# Mutational analysis of an antibody Fv designed against a Methanobacterium DUF2769 protein

The target is a DUF2769 domain-containing protein from Methanobacterium, with the sequence: MDKFEEALENVNSMAADERDKAIQNYKDSCICHTCASYTECSKDANEKLFCVTGKSNNCITELKGCECPACPLARSLDVGIVHNAYCLNGSEMEQR

The starting antibody Fv is: VH: QVQLVQSGAEVKKPGASVKVSCKASGYTFTDYMMNWMRQAPGQGLEWMGWIYSGSGMTTYADKFQGRVTFTLDTSISTAYMELSRLRSDDTAVYYCARGDNRLSLALDYWGQGTLVTVSS VL: DVVMTQSPLSLPVTLGQPASISCRSSQSLVVSQGHTFLHWYLQKPGQSPQLLIYLASNRFSGVPDRFSGSGSGTDFTLKISRVEAEDVGVYYCMQTFGMPPTFGQGTKLEIK

Computed backbone of the complex, before any changes:
């Protein structure tokens, strides 16, 4: 089990309120809002953490750049290189 | 103007701990990574880990896991590196450097370095 | 870990002549979007390192155009078209493709 899978398992094992807090902490480390592909639609919908949650819900429809390979969160979880562009291609687990 | 100013040189005995500060100015501290490297006398550079200043999320190199701790005080734009259970081979110059995700985590600005000498 | 190997480790150069430093990685540093996660630094005597080149070929702000980087996959080169006295120091390549990030051993450039 790799570092990303361990992080997911840890979060999924938490009680609902602890899990929500953990997800928010991950969102605080997320830089998706600085990416050229990120849209006002994404911002208004508070879409982040695509590496975990998967594709944008119709707010991001074209790739105008990708910062996943240099994302602090993704790289700290040892992902973002082999799979990336999570907002369009799906989560890390979906792309495996 | 981006500037990283580190705390002064330290002399420590084996078994002690050292805490090095790195005060940032000239940029939005919480938007960037802070990296820590060291360089033993006459040797090359060694990456110790990083902390994302926006969230406090840390990654430590395996060699230092369990001995090193990175912390932040965002109110004064300062990062800290604490290394415990010091040994003589921890004698080195310790550097902080800013990592920029827009430069694919290149280290664009470096502190002046802090010499830590560990001697019995 | 990704191993970065520099050559030569010592590089004496005559002022005004070109210099070339090689860096080789144990695996490809190219991500799927085509970017190459390889960076070059210069550490002048008594100073901290400074960024010269990022993403294999991009000069950092304020770096003279006599410095250029190139390379593909696993083989990278830093070139100085005409060496000046201020170019003396140790040159390091660094990869940020794999975790942990790693540096080459350094190449000491000296004026002969």
């Amino acid at each position: 089990m790799d570092k990303f899978e361990e992080a997911l398992e840890n979060v999924n094992s938490m009680a609902a309120d602890e899990r929500d807090k953990a997800i928010q902490n991950y969102k605080d480390s997320c830089i998706c809002h600085t990416c050229a592909s990120y849209t006002e639609c994404s911002k208004d919908a508070n879409e982040k953490l695509f590496c975990v949650t998967g594709k944008s819900n119709n707010c991001i429809t074209e790739l105008k750049g990708c910062e996943c390979p240099a994302c602090p969160l993704a790289r700290s979880l040892d992902v973002g290189i082999v799979h990336n562009a999570y907002c369009l291609n799906g989560s890390e687990m979906e792309q495996r | 103007q981006v500037q990283l100013v580190q705390s002064g040189a330290e002399v420590k005995k084996p078994g002690a701990s050292v805490k090095v500060s790195c005060k940032a100015s000239g940029y939005t501290f919480t938007d960037y990574m802070m990296n820590w490297m060291r360089q033993a006398p006459g040797q090359g550079l060694e990456w110790m880990g990083w902390i994302y200043s926006g969230s406090g999320m840390t990654t430590y190199a395996d060699k230092f896991q369990g001995r090193v701790t990175f912390t932040l005080d965002t109110s004064i734009s300062t990062a800290y590196m604490e290394l415990s259970r010091l040994r003589s081979d921890d004698t080195a110059v310790y550097y902080c450097a800013r990592g920029d995700n827009r430069l694919s985590l290149a280290l664009d600005y470096w502190g002046q370095g802090t010499l830590v000498t560990v001697s019995s | 870990d990704v191993v970065m190997t520099q050559s030569p480790l010592s590089l004496p150069v005559t002022l005004g002549q070109p210099a070339s430093i090689s860096c080789r990685s144990s695996q490809s540093l190219v991500v799927s979007q085509g970017h190459t996660f390889l960076h070059w630094y210069l550490q002048k005597p008594g100073q901290s390192p400074q960024l010269l080149i990022y993403l294999a070929s991009n000069r950092f702000s304020g770096v003279p155009d006599r410095f250029s980087g190139s390379g593909s996959g696993t083989d990278f080169t830093l070139k100085i078209s005409r060496v000046e006295a201020e170019d003396v120091g140790v040159y390091y390549c660094m990869q940020t493709f794999g975790m942990p990030p790693t540096f080459g051993q350094g190449t000491k450039l000296e004026i002969k």

The site combines helical residues, including K3, S29, I31, P72, L73, R75 and S76, with loop residues such as C66, P69, A70, D78, I81 and N84. Target residues have no prefix, while H: and L: mark the antibody's heavy and light chains, each numbered sequentially. All structures and outcomes here are computed predictions, not measurements. Each mutant is built on and compared with the current lead, initially the starting Fv.

## H:Y52K/H:S104D

Predicted binding is much weaker with H:Y52K/H:S104D. In the current lead, H:Y52 rests against S29 and P72, whereas H:S104 only grazes A70. The mutant cannot be placed reliably on the target. Lost aromatic packing is a plausible cause, but either new charge could contribute.

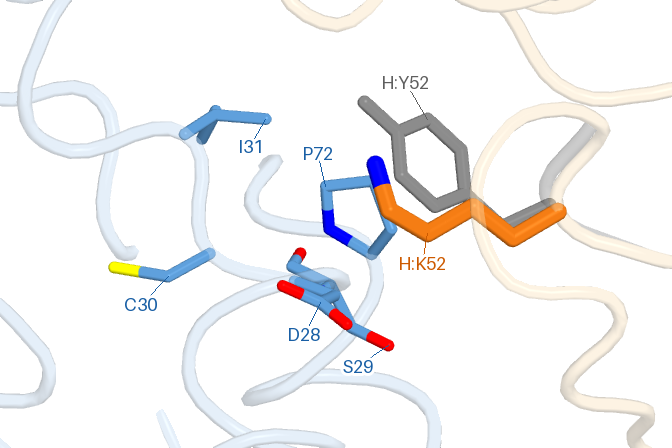
H:Y52K is overlaid on the earlier pose near S29, I31 and P72, with the old side chain gray, the new one orange and target residues blue. Throughout, dashed lines are the polar contacts of just the one model drawn; some don't hold up in repeat predictions, and the text doesn't count them.

## H:S55G

H:S55G is predicted to impair binding. This CDR-H2 serine contacts D28 and S29 and hydrogen-bonds to the latter. Glycine removes the hydroxyl and may loosen the loop, although the mutant's pose is too uncertain to confirm this.

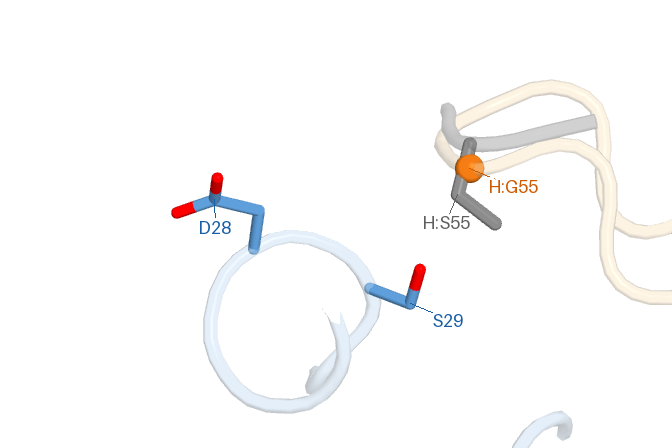
H:S55G is shown beside D28 and S29.

## L:T96D

Predicted affinity decreases with L:T96D. The CDR-L3 threonine hydrogen-bonds to R75 through its backbone, and the mutant has no dependable pose. Aspartate might seem suited to a nearby arginine, but it could instead disturb the loop shape that presents the backbone.

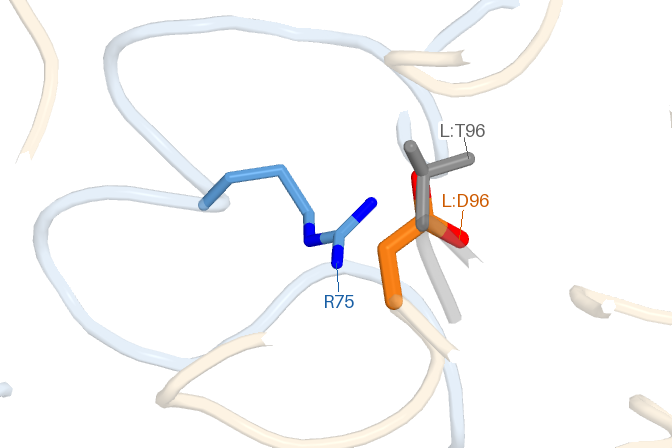
L:T96D is shown with R75.

## H:N101H

H:N101H is predicted to stabilize the complex and becomes the current lead. In CDR-H3, histidine preserves the asparagine's packing against I31 and A70 and adds a hydrogen bond to T34. Its ring plausibly suits this mixed patch by offering both a flat packing surface and polar nitrogens.

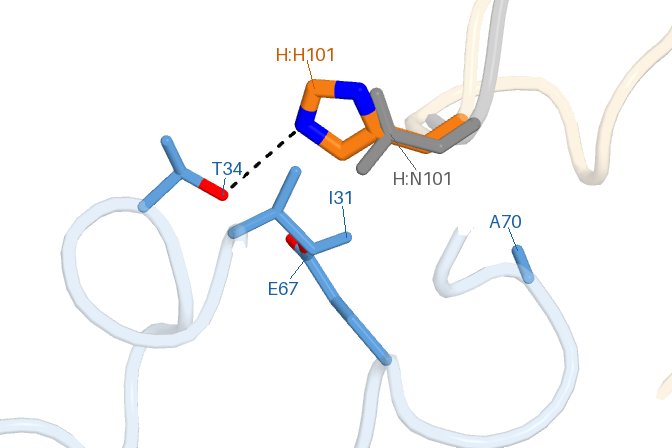
H:N101H is shown among I31, T34, E67 and A70.

## H:M57I/L:H35K

With H:M57I/L:H35K, predicted affinity increases, and both mutations are carried forward. H:M57 in CDR-H2 reaches S29, P72, L73 and S76, whereas isoleucine contacts only S76. In CDR-L1, L:H35 has no persistent partner, and lysine merely brushes C66. Meanwhile, H:T59 shifts its hydrogen bond from S76 to K3, and H:S55 stops packing against S29. These contacts do not readily explain the gain, and neither mutation can be credited alone.

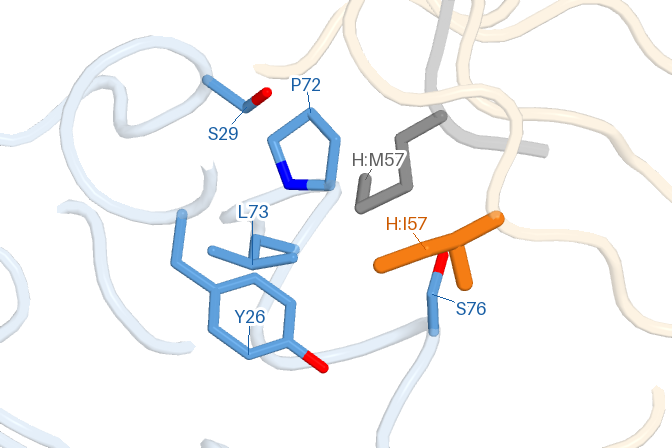
H:M57I is shown with Y26, S29, P72, L73 and S76.

## H:Y52Q/H:S104L

The pair H:Y52Q/H:S104L is predicted to be severely damaging. The CDR-H2 tyrosine lies against S29, P72 and L73 and hydrogen-bonds to the S29 backbone. Glutamine keeps P72 and L73 and bonds to S76, but gives up S29. Leucine at H:104, like serine, scarcely reaches A70. Among other rearrangements, the bonds from H:T59 to K3 and L:S32 to N84 disappear, while H:T59 regains S76 and H:H101 recovers a T34 bond absent from the current lead. Losing the tyrosine probably matters most, although its effect is not isolated.

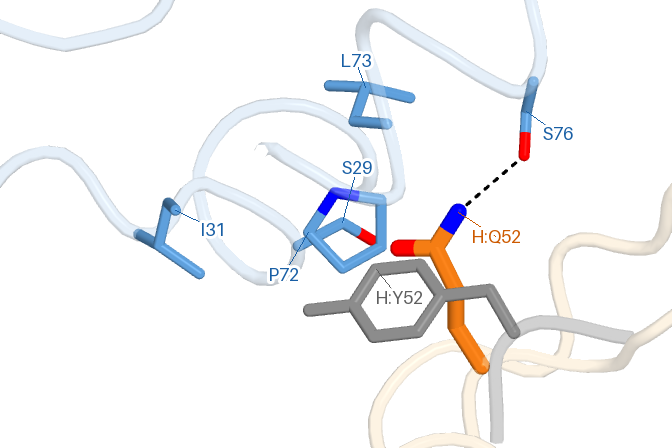
H:Y52Q is shown near S29, P72, L73 and S76.

## H:L105P

H:L105P is predicted to destabilize the complex. The CDR-H3 leucine sits against A70 and R75, while proline makes no lasting contact. Proline's shorter reach and constrained backbone may both contribute, and added packing by H:S55 and H:I57 apparently does not compensate.

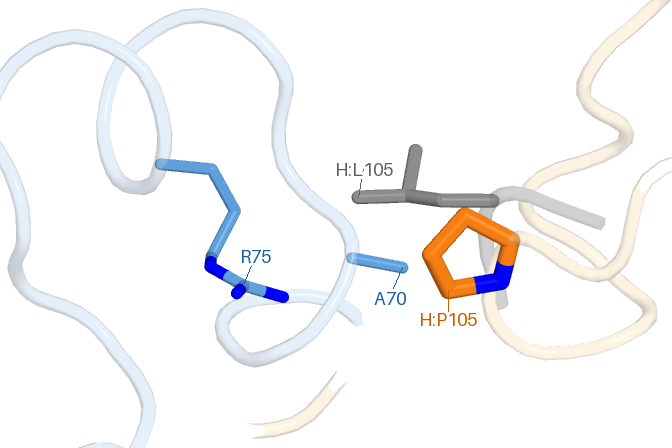
H:L105P is shown beside A70 and R75.

## H:T59D

H:T59D is predicted to be tolerated, with essentially no change, and the current lead keeps threonine. The hydrogen bond to K3 becomes a salt bridge, but the new carboxylate also lies near the negatively charged D78. Attraction and repulsion may roughly cancel.

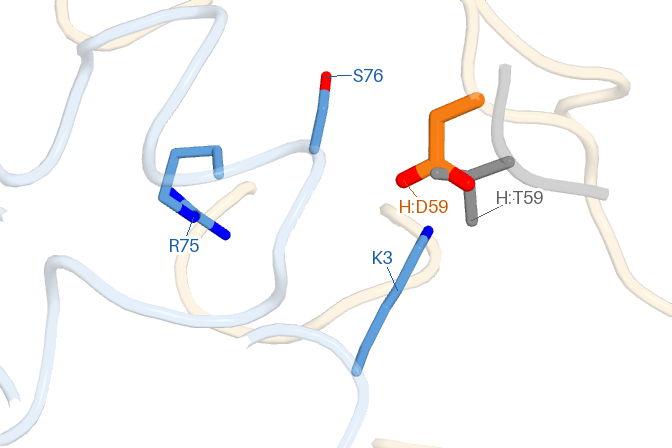
H:T59D is shown with K3, R75 and S76.

## H:W50S

Predicted binding is weaker after H:W50S. The CDR-H2 tryptophan lies against R75, whereas serine has no consistent target contact. H:T59 also loses its bond to K3. Contacts gained by H:S55, H:I57 and H:H101 seem unable to replace the broad indole surface, which is well suited to an arginine.

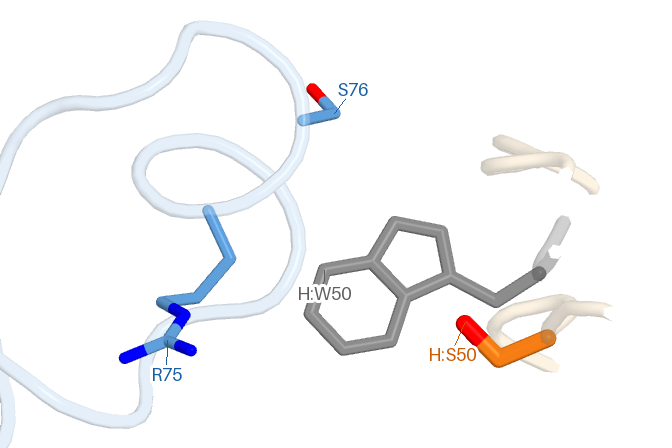
H:W50S is shown near R75 and S76.

## L:V31L

L:V31L lowers predicted affinity. Leucine retains the valine's contact with P69 and adds I81, but its CDR-L1 neighbours suffer: L:S32 loses its hydrogen bond to N84, and L:Q33 leaves C66. The bond from H:T59 to K3 is also lost. The larger side chain may displace the loop.

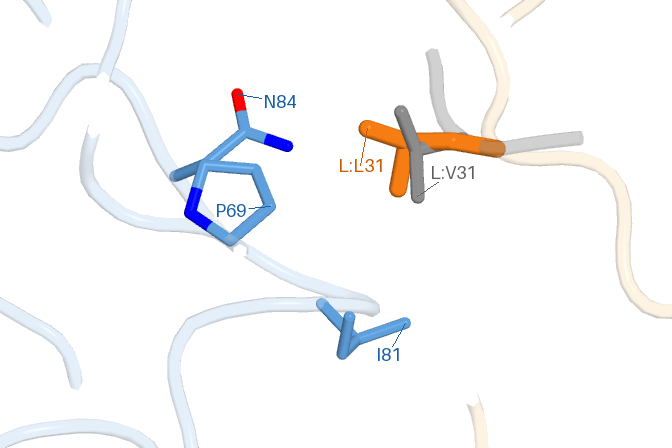
L:V31L is shown among P69, I81 and N84.

## L:M99T

L:M99T is predicted to be advantageous and joins the current lead. Methionine only skims R75 and D78, while threonine hydrogen-bonds to R75, as the L:G98 backbone now does too. A short, polar side chain appears to let CDR-L3 fit more closely around the arginine.

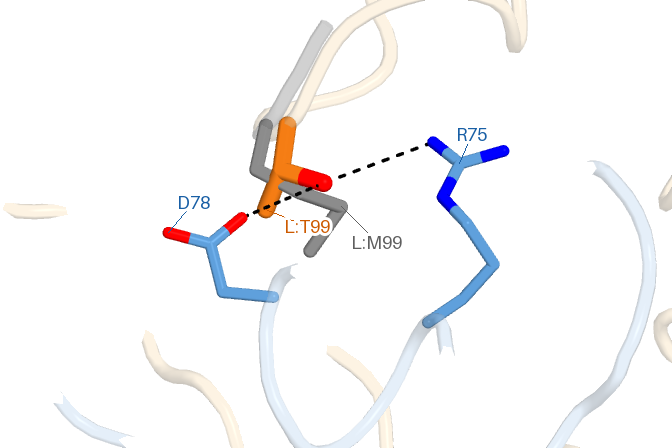
L:M99T is shown beside R75 and D78.

## H:Y52L/L:F97L

Together, H:Y52L/L:F97L are predicted to impair binding. Leucine at H:52 preserves packing with S29, P72 and L73 but lacks the tyrosine's bond to the S29 backbone. Leucine at L:97 keeps both the I81 contact and the backbone bond to R75. Elsewhere, H:W50 and H:S55 gain hydrogen bonds, H:I57 exchanges S76 and L77 for Y26, and H:T58 loses its backbone bond to K3. Hydrophobic packing alone may be insufficient at H:52, though the light-chain mutation could share responsibility.

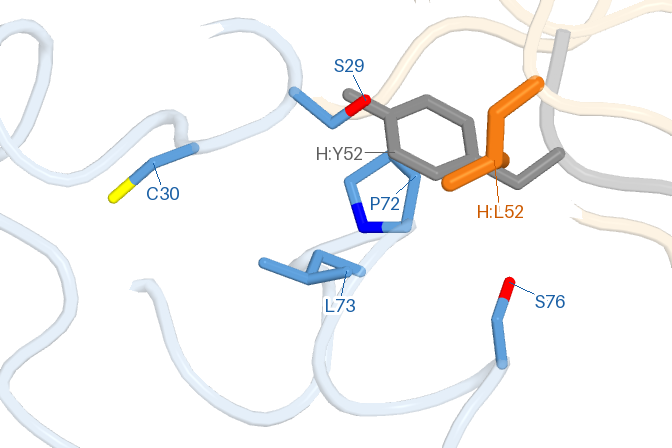
H:Y52L is shown with S29, P72, L73 and S76.

## H:M33F/H:I57V

Predicted affinity decreases sharply with H:M33F/H:I57V. In CDR-H1, phenylalanine keeps the methionine's contacts with P72 and S76 and also reaches R75. Valine at H:57 holds S76 but loses the isoleucine's contact with L77. Crowding by the rigid ring, reduced packing by valine, or both could account for the result.

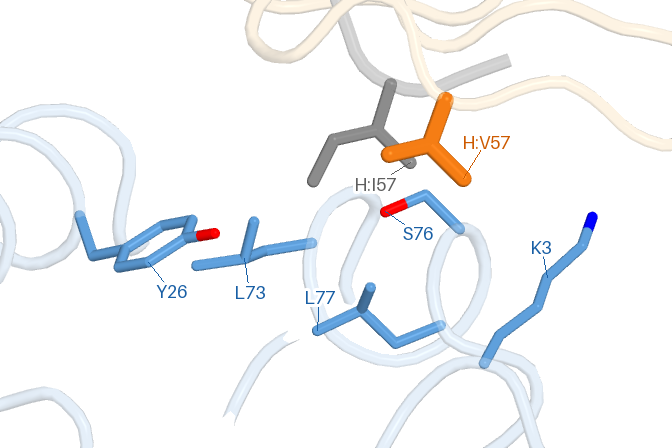
H:I57V is shown near Y26, L73, S76 and L77.

## L:Q33Y

L:Q33Y is predicted to be damaging. The CDR-L1 glutamine touches C66 and hydrogen-bonds to N84. Tyrosine keeps C66 and adds L63 but forfeits that bond, suggesting that a well-placed amide is worth more here than extra packing.

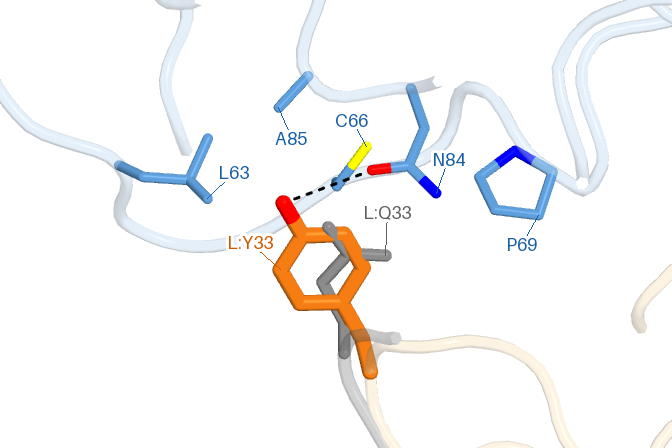
L:Q33Y is shown among L63, C66 and N84.

## L:G98L

With L:G98L, predicted binding is weaker. Glycine bonds to R75 through its backbone, whereas leucine makes only glancing contact with R75 and I81. The neighbouring L:T99 also loses its bond to R75. Glycine probably permits a CDR-L3 conformation that leucine disfavors.

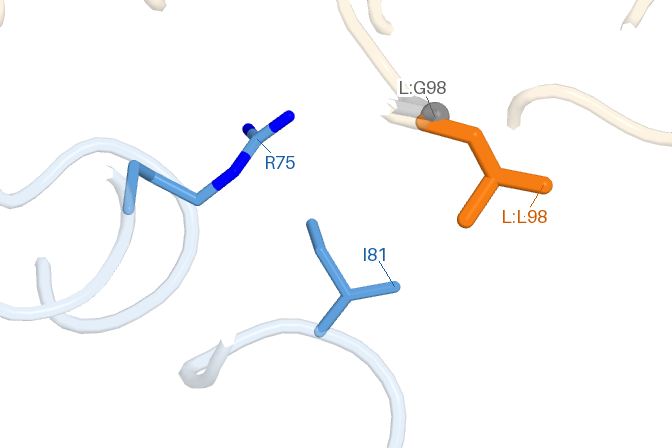
L:G98L is shown beside R75 and I81.

## The Fv carrying H:M57I/H:N101H/L:H35K/L:M99T

The best design overall has a confidently modelled interface and much stronger predicted binding than the starting Fv. Its sequence is: VH: QVQLVQSGAEVKKPGASVKVSCKASGYTFTDYMMNWMRQAPGQGLEWMGWIYSGSGITTYADKFQGRVTFTLDTSISTAYMELSRLRSDDTAVYYCARGDHRLSLALDYWGQGTLVTVSS VL: DVVMTQSPLSLPVTLGQPASISCRSSQSLVVSQGKTFLHWYLQKPGQSPQLLIYLASNRFSGVPDRFSGSGSGTDFTLKISRVEAEDVGVYYCMQTFGTPPTFGQGTKLEIK

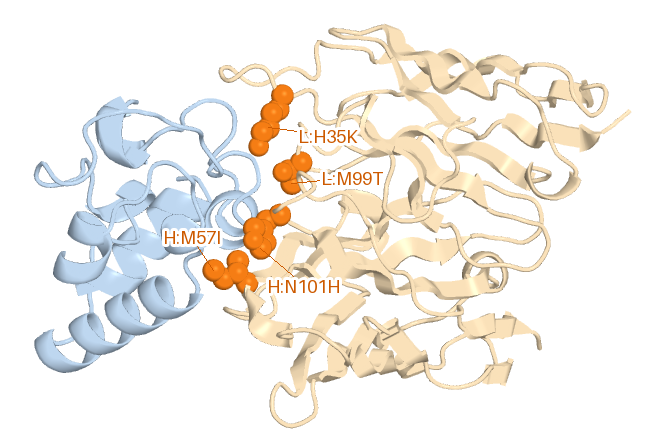
The final complex shows the target in pale blue and the Fv in pale orange, with side chains that differ from the start as orange spheres.

## What the predictions favor

The predictions favor an interface organized around R75. H:W50 and H:L105 supply large nonpolar surfaces against it, while the backbone of L:T96, L:F97 and L:G98 joins the small, polar L:T99 in hydrogen-bonding to it. Around P72, the preferred set is a flexible methionine at H:33, a histidine at H:101 that also contacts I31, and a tyrosine at H:52 that both packs and bonds to S29. The histidine's T34 bond is absent from the final model, so its packing may matter more.

Toward the edges, the favored design has serine at H:55, isoleucine at H:57 against S76 and L77, and a polar partner for K3 at H:59. In CDR-L1, a compact valine meets P69 while L:S32 and L:Q33 bond to N84. The predictions argue against stripping the aromatic residues from CDR-H2, placing proline at H:105 or aspartate at L:96, and adding bulk at L:31, L:33 or L:98, where new contacts come at the expense of existing hydrogen bonds.